Mutational analysis of a nanobody designed against L-rhamnose mutarotase

The target was L-rhamnose mutarotase from a Gemmatimonadota bacterium: MQQFGLTLELKDDPEIIAKYKEFHANPWLEPLQGAKDVGVVDMKIFLLGTRMFMYLTAVDDFVPERDFARYMEQNPKAREWDDLMRTFQQKVPEAKEDEWWATMELVFDMQLHI

The starting nanobody, numbered sequentially along its chain, was: QVQLQESGGGLVQAGGSLRLSCTVSGRTEDIKMMGWFRQAAGKGREFVAAMILGEDFTYHTDSVKGRFTISKDSAKNTMYLQMNSLKPEDTAVYYCAHSTRITRLDDEGEMENWGQGTQVTVSS

Here is the predicted structure of the unmutated complex.
Amino acid sequence: MQQFGLTLELKDDPEIIAKYKEFHANPWLEPLQGAKDVGVVDMKIFLLGTRMFMYLTAVDDFVPERDFARYMEQNPKAREWDDLMRTFQQKVPEAKEDEWWATMELVFDMQLHI
Amino acid sequence: QVQLQESGGGLVQAGGSLRLSCTVSGRTEDIKMMGWFRQAAGKGREFVAAMILGEDFTYHTDSVKGRFTISKDSAKNTMYLQMNSLKPEDTAVYYCAHSTRITRLDDEGEMENWGQGTQVTVSS
């Protein structure tokens, strides 16, 4: 089981933030199934103000760059969802040129010490 | 196979109002998004407003929020842009556009077809 932390921001507009939450309360189901099909086990997104944190768990064979590309290629609705969500979102300053969701460094894993 | 035609442009005094229309013909059942963009003389084309058809969602650029309202009359296959409290800075050619995919609303590169444009001129 692999674990990933990612971060992104929402545009600082109350209407955008509210609509983003509404879309995630009643999400399109095809993107969810597509994510599971490529090895995503679970995904949680937390929001404070405009700052988001995604905690993603995946199977041991999951390779983020490869398998998110496969997810997008295999699922037209997943690509549409991702494109629509970018209307609400903006990169964090630390994001690399090729990143939308910025990858975070794992700095502590309690399981490695017990 | 989708045709878009803007109308309703013209000359108006600052503080005035106009309503732009975008009439859609051809194969309209495949349209998922529609939007308004504008281009001032000597500038690039910029996003104004967009909507997702079938979702109750519209999106407006910050400079027009509270003044412009995008809407649609499905019976007439017509999208509107109600423009109130017009400013000289709103002077531009206004274009409607569509996509058959749901995509990033404020990205002109995602639009598949465009109208020919209608001139809006706001005098002081």
């Amino acid at each position: 089981m692999q674990q990933f932390g990612l971060t992104l921001e929402l545009k600082d507009d109350p209407e955008i933030i509210a609509k983003y939450k509404e879309f995630h309360a009643n999400p399109w189901l095809e993107p969810l199934q597509g994510a599971k099909d490529v090895g995503v086990v679970d995904m949680k997104i937390f929001l404070l103000g405009t700052r988001m944190f995604m905690y993603l768990t995946a199977v041991d064979d999951f390779v983020p760059e490869r398998d998110f590309a496969r997810y997008m290629e295999q699922n037209p609705k997943a690509r549409e969802w991702d494109d629509l969500m970018r209307t609400f979102q903006q990169k964090v300053p630390e994001a690399k040129e090729d990143e939308w969701w910025a990858t975070m460094e794992l700095v502590f894993d309690m399981q490695l010490h017990i | 196979q989708v045709q878009l035609q803007e109308s309703g442009g013209g000359l108006v005094q600052a503080g005035g109002s106009l309503r732009l229309s975008c009439t859609v013909s051809g194969r309209t059942e495949d349209i998922k998004m529609m939007g308004w963009f504008r281009q001032a003389a000597g500038k690039g084309r910029e996003f104004v407003a967009a909507m997702i058809l079938g979702e109750d969602f519209t999106y407006h650029t910050d400079s027009v929020k509270g003044r412009f309202t995008i809407s649609k009359d499905s019976a007439k296959n017509t999208m509107y842009l109600q423009m109130n409290s017009l400013k000289p800075e709103d002077t531009a050619v206004y274009y409607c556009a569509h996509s058959t995919r749901i995509t990033r609303l404020d990205d002109e590169g995602e639009m598949e077809n465009w109208g020919q444009g209608t001139q809006v001129t706001v005098s002081s």

All structures and binding outcomes below were computed predictions, and none was tested by experiment.

The first mutant changed the binder's threonine 103 to valine in CDR3, and predicted binding was about the same. Thr103 had hydrogen-bonded to target Asp83, whereas valine, lacking a hydroxyl, only grazed Asp83, Leu84 and Thr87. A like-charge pairing of binder Glu110 with target Asp83 also disappeared, possibly offsetting the lost bond. The starting design remained the incumbent, the best design so far and the parent of the next mutant.

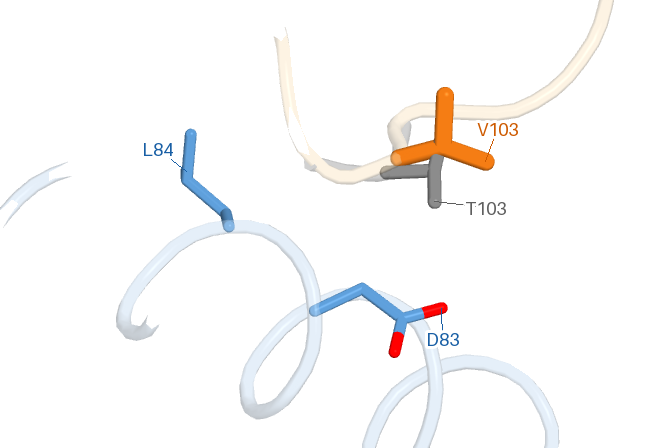
Threonine 103 to valine, with the old side chain in gray, the new in orange, and target Asp83 and Leu84 in blue. In every panel, a dashed line is a polar contact in that particular model; the discussion ignores those that don't recur across predictions.

Mutating phenylalanine 57 to methionine in CDR2, together with isoleucine 102 to phenylalanine in CDR3, weakened predicted binding. Binder Phe57 had rested against target Lys19 and Phe88, and binder Ile102 against target Trp28 and Leu84. The mutant could not be placed reliably and was discarded, with neither mutation separately to blame.

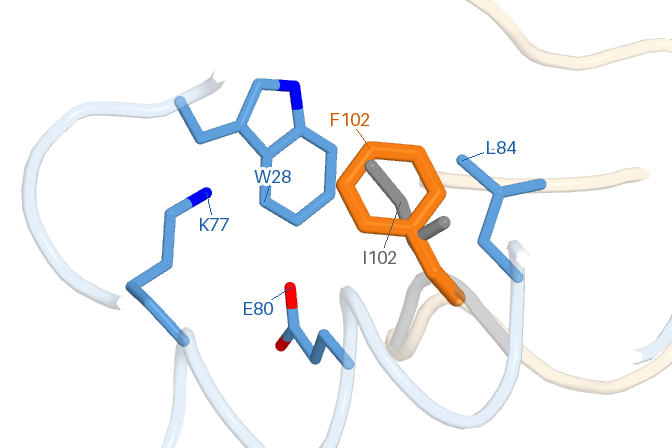
Isoleucine 102 to phenylalanine, overlaid on the earlier pose near target Trp28, Lys77, Glu80 and Leu84.

Changing leucine 105 to tryptophan in CDR3 made little difference to predicted binding. Leucine had contacted target Thr87 through packing and a backbone hydrogen bond. Tryptophan also packed and hydrogen-bonded there, and its larger ring reached target Phe88. Binder Lys65 and Arg104 gained salt bridges to target Glu15 and Asp83, respectively, while binder Tyr59 traded its contacts with target Lys11 and Thr87 for a hydrogen bond to Asp13. The incumbent stayed.

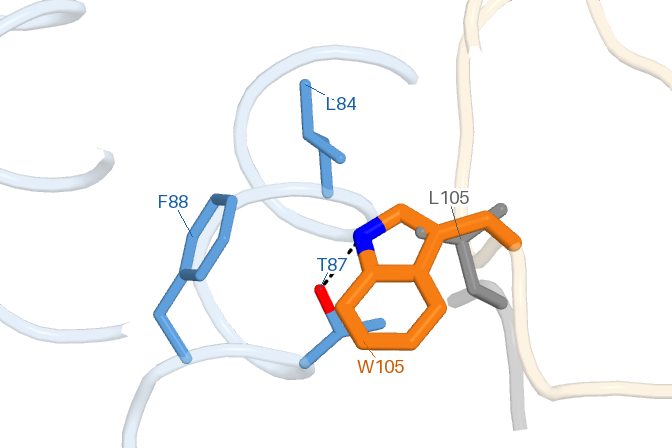
Leucine 105 to tryptophan beside target Leu84, Thr87 and Phe88.

The CDR2 mutation aspartate 56 to serine left predicted binding essentially unchanged and was not kept. Aspartate had only brushed target Lys19, and serine found no lasting partner, suggesting that this side chain contributed little.

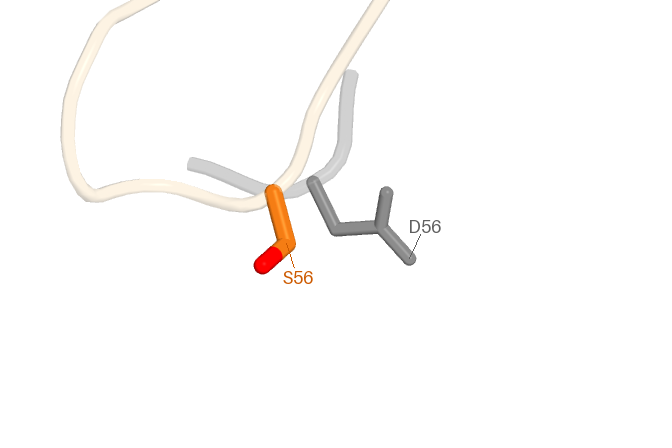
Aspartate 56 to serine, with no target residue near enough to draw.

When isoleucine 102 to tyrosine was combined with leucine 105 to tryptophan, predicted binding was stronger. The binder shifted on the target. Its Tyr102 lay against target Glu80, Asp83 and Leu84, where isoleucine had met Trp28 and Leu84, and its Trp105 reached target Ile16 as well as Thr87. Binder Lys32 gained a salt bridge to target Glu80, while binder Thr103 lost its bond to target Asp83. Because tryptophan alone had been neutral, the gain appeared to require tyrosine, whose ring and hydroxyl may suit this partly nonpolar, partly acidic helix face. The double mutant became the incumbent.

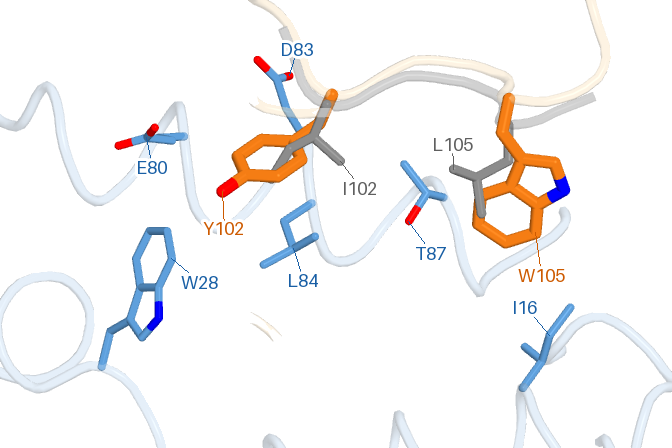
Isoleucine 102 to tyrosine and leucine 105 to tryptophan, with the old binder overlaid on the new pose near target Ile16, Glu80, Asp83, Leu84 and Thr87.

Mutating the binder's phenylalanine 57 to isoleucine made predicted binding much weaker. The ring had lain against target Ile16, Lys19 and Phe88, and without it no dependable pose emerged. A branched aliphatic side chain probably could not replace its broad, flat surface. Phenylalanine was retained.

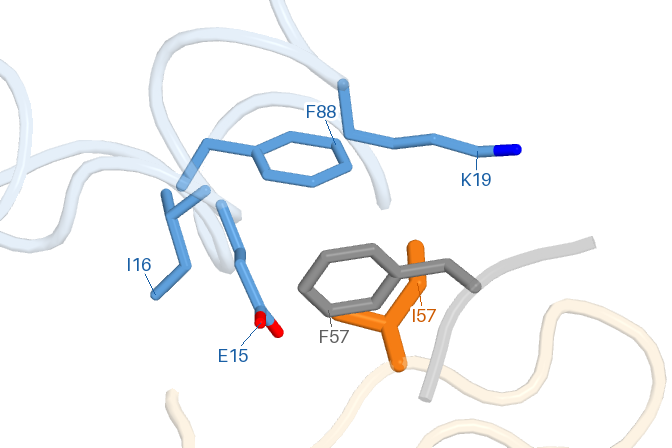
Phenylalanine 57 to isoleucine near target Glu15, Ile16, Lys19 and Phe88.

With glutamate 55 to serine in CDR2, predicted binding held roughly level. Glutamate had made a backbone hydrogen bond with target Lys19 and leaned on Phe23, which serine hardly reached. Neighbouring binder Asp56 gained a possibly compensating salt bridge to target Lys19, though it also approached the like-charged Glu22. The incumbent was unchanged.

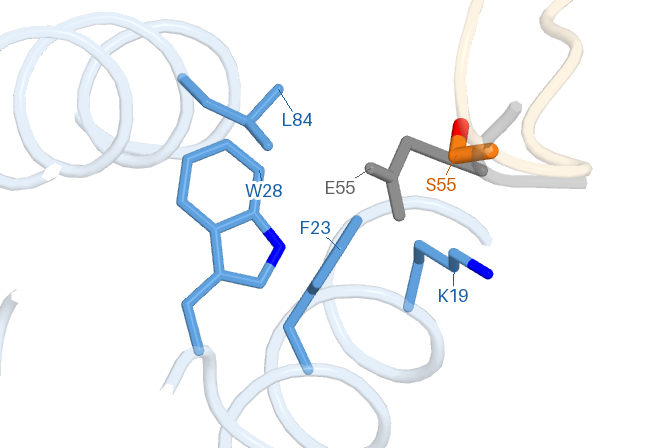
Glutamate 55 to serine near target Lys19, Phe23, Trp28 and Leu84.

The pairing of glutamate 55 to glutamine with tyrosine 102 to leucine gave far weaker predicted binding and was dropped. It altered both the CDR2 contact with target Lys19 and Phe23 and the CDR3 contact with target Glu80, Asp83 and Leu84. The resulting pose was too uncertain for new contacts to be assigned.

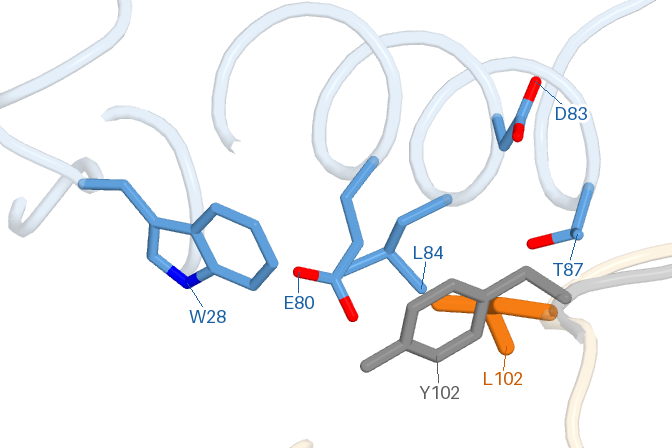
Tyrosine 102 to leucine, overlaid on the earlier pose near target Glu80, Asp83 and Leu84.

Glutamate 55 to glutamine, made alone, strengthened predicted binding and was carried forward. Binder Gln55 kept the backbone bond with target Lys19 and the contact with Phe23, and also reached Leu84. A neutral amide probably sat more comfortably than a carboxylate beside these nonpolar residues, while keeping the length that serine lacked. This result implicated Leu102 in the preceding mutant's loss.

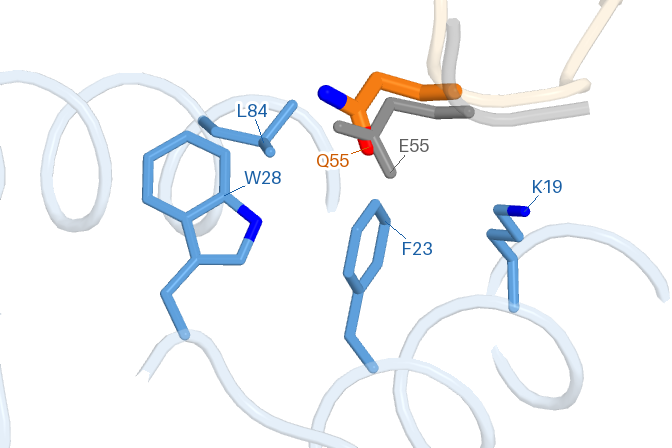
Glutamate 55 to glutamine near target Lys19, Phe23, Trp28 and Leu84.

A mutant carrying threonine 58 to arginine and tyrosine 102 to asparagine showed much weaker predicted binding. In CDR2, Thr58 had scarcely met target Glu15, and arginine made no stable contact. Binder Asn102 hydrogen-bonded to target Glu80 and touched Trp28, but lacked tyrosine's packing against Asp83 and Leu84. Binder Ile52 and Gln55 also lost target Leu84, and binder Trp105 lost target Ile16. New polar bonds apparently did not repay the lost packing, although the two mutations were not tested separately. Neither was kept.

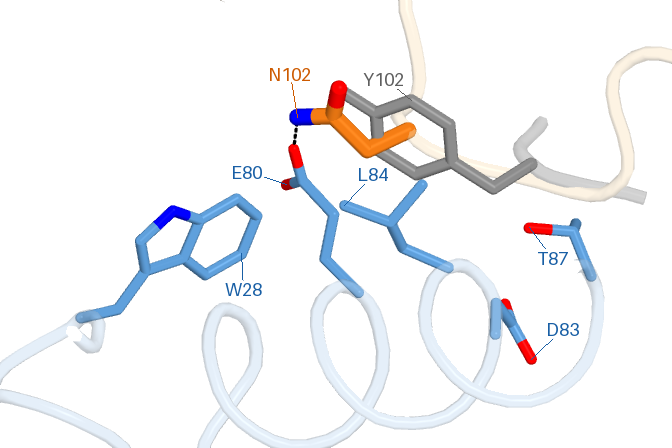
Tyrosine 102 to asparagine near target Trp28, Glu80, Asp83 and Leu84.

Changing the binder's phenylalanine 57 to aspartate sharply weakened predicted binding. The ring's contacts with target Ile16, Lys19 and Phe88 gave way to an unresolved pose, and the mutant was rejected. Despite the nearby lysine, a short charged group was presumably costly to bury against this largely nonpolar patch.

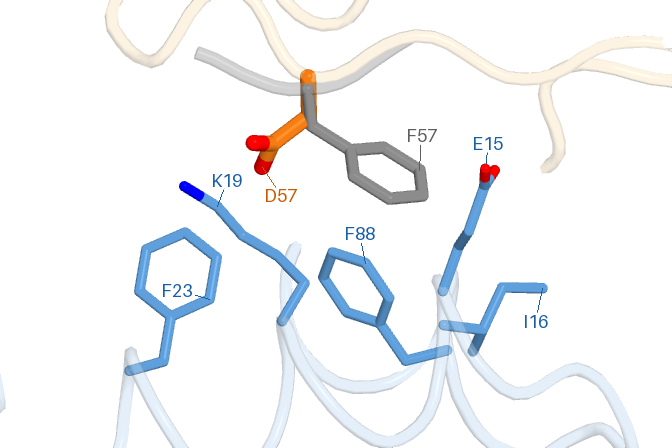
Phenylalanine 57 to aspartate, overlaid on the earlier pose near target Ile16, Lys19 and Phe88.

Threonine 103 to valine, applied to the current incumbent, yielded stronger predicted binding and was adopted. Both binder residues only skimmed target Thr87, so the contacts did not explain the gain. One possible difference from the first attempt was that threonine no longer had a hydrogen bond with target Asp83 to lose.

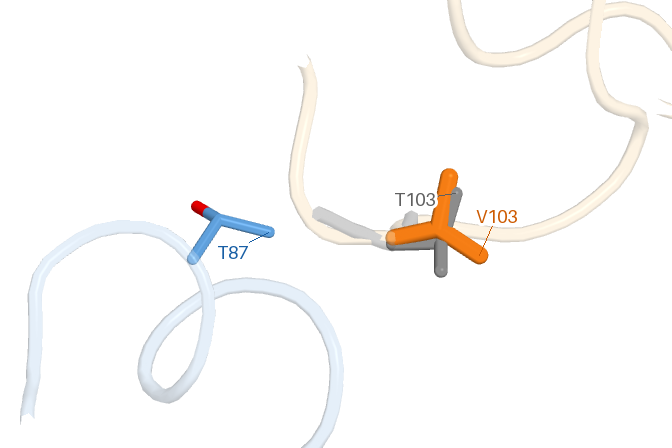
Threonine 103 to valine beside target Thr87.

After the mutation of arginine 104 to alanine in CDR3, predicted binding was stronger. Arginine had placed a positive charge near target Lys11, whereas alanine made only glancing contact with Thr87. Relief of electrostatic repulsion was the likely cause, and this mutant became the incumbent.

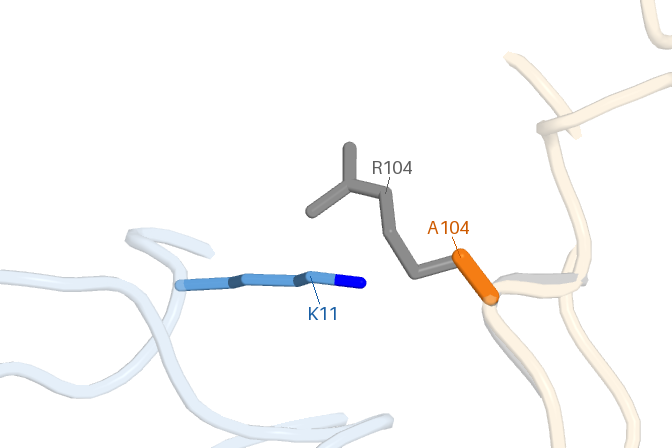
Arginine 104 to alanine beside target Lys11.

Glycine 109 to aspartate, further along CDR3, had no appreciable effect on predicted binding. Neither residue engaged the target consistently, so the added charge seemed to have nothing to act on. Glycine stayed.

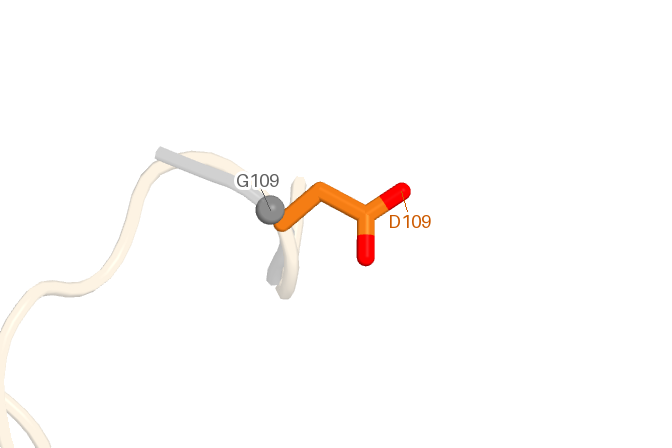
Glycine 109 to aspartate, with no target residue near enough to draw.

Mutating tryptophan 105 to serine left predicted binding far weaker. Binder Trp105 had spanned target Ile16, Thr87 and Phe88, while serine merely brushed Lys11. Hydrogen bonds from binder Asp56 and Tyr59 to target Lys19 and Asp13, respectively, also vanished, suggesting that the large ring helped seat the rest of the interface. Tryptophan was retained.

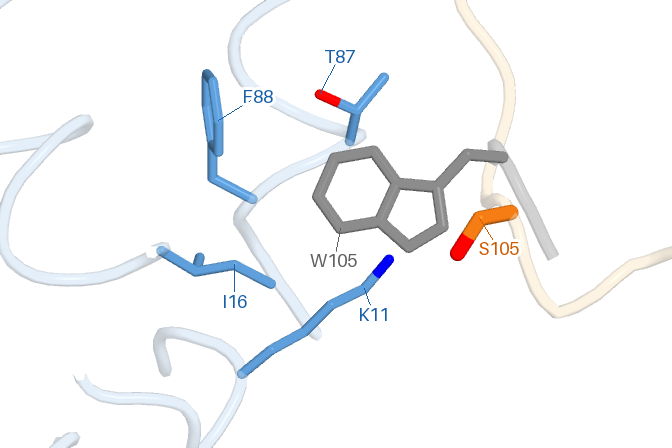
Tryptophan 105 to serine near target Lys11, Ile16, Thr87 and Phe88.

The reversion of tyrosine 102 to isoleucine greatly weakened predicted binding and was not kept. Isoleucine still met target Asp83 and Leu84 but no longer reached Glu80. In CDR2, Ile52 lost target Phe88 and Gln55 lost its backbone bond with target Lys19. Tyrosine's reach along the helix thus appeared to support the placement of both loops.

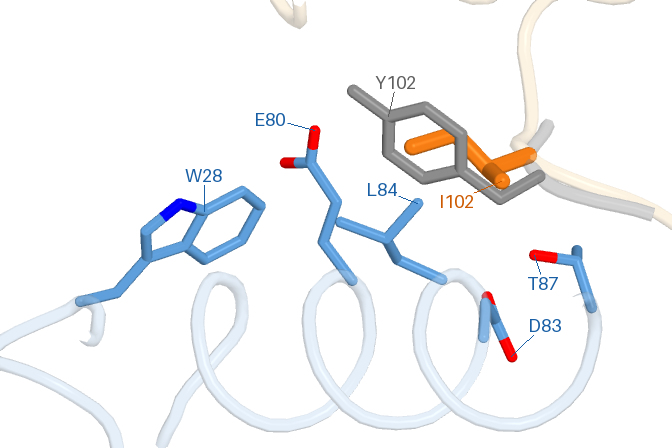
Tyrosine 102 to isoleucine near target Glu80, Asp83 and Leu84.

With phenylalanine 57 to leucine and tyrosine 102 to glycine together, predicted binding was much weaker. The binder lost one ring facing target Ile16, Lys19 and Phe88 and another facing Glu80, Asp83 and Leu84, and no trustworthy pose remained. The share of each mutation was unknown, and the incumbent stood.

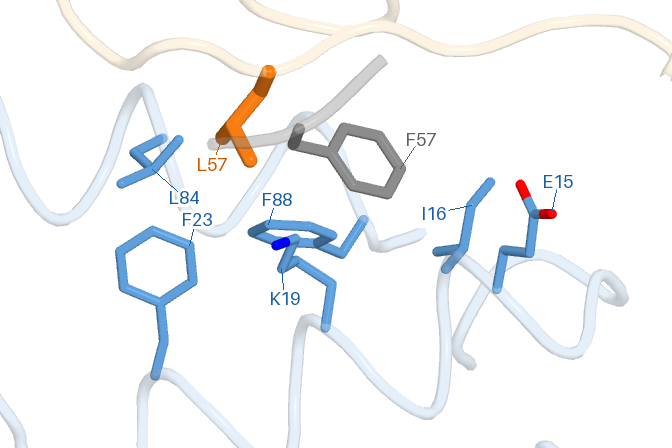
Phenylalanine 57 to leucine near target Ile16, Lys19, Phe23 and Phe88.

Combining tyrosine 102 to isoleucine with tryptophan 105 to leucine produced far weaker predicted binding. Binder Ile102 again missed target Glu80, and binder Leu105 kept target Thr87 but not Ile16 or Phe88. The smaller side chains covered less of the two helices, but since Ile102 alone had caused a large loss, the cost of leucine could not be judged. Both mutations were discarded.

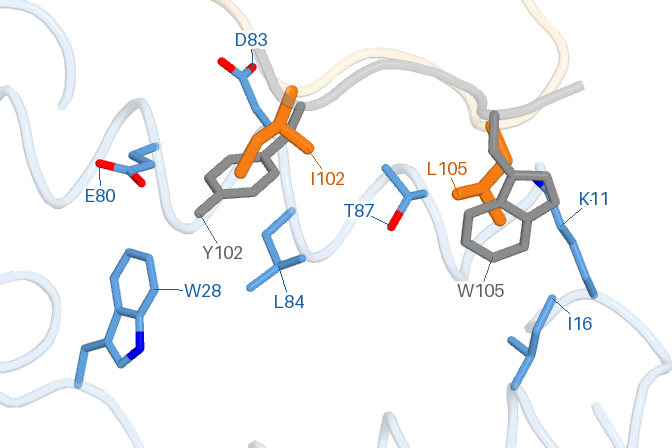
Tyrosine 102 to isoleucine and tryptophan 105 to leucine near target Ile16, Glu80, Asp83, Leu84 and Thr87.

The best design carried Gln55, Tyr102, Val103, Ala104 and Trp105. Its interface was modelled with confidence, and its predicted binding was much stronger than that of the starting nanobody. Its sequence was: QVQLQESGGGLVQAGGSLRLSCTVSGRTEDIKMMGWFRQAAGKGREFVAAMILGQDFTYHTDSVKGRFTISKDSAKNTMYLQMNSLKPEDTAVYYCAHSTRYVAWDDEGEMENWGQGTQVTVSS

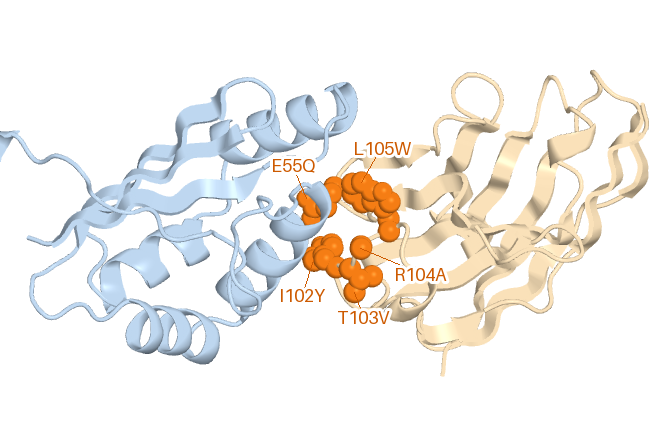
The final complex, with the target in pale blue, the binder in pale orange and the side chains that differ from the start as orange spheres.

Overall, the predictions favored aromatic side chains spread over two helical stretches of the target. Binder Phe57 covered target Ile16, Lys19 and Phe88, binder Tyr102 covered target Glu80, Asp83 and Leu84, and binder Trp105 bridged target Ile16, Thr87 and Phe88. Around this core, they favored a long, neutral side chain at binder position 55, valine at 103 once the pose had shifted, and a small, uncharged residue at 104. Binder positions 56 and 109 tolerated the substitutions tried. Further modelled contacts came from residues that were never mutated: binder Ile52 lay against target Leu84 and Phe88, binder Tyr59 hydrogen-bonded to target Asp13, and binder Lys32 and Lys65 formed salt bridges with target Glu80 and Asp13, respectively.

The predictions disfavored smaller aliphatic or polar replacements at binder positions 57 and 102, a small polar residue at 105, a positive charge at 104 near target Lys11, and a negative charge at 55 near target Phe23 and Leu84. Extra hydrogen bonds and salt bridges did not reliably strengthen predicted binding, whereas every large loss involved the removal of at least one of the three aromatic side chains.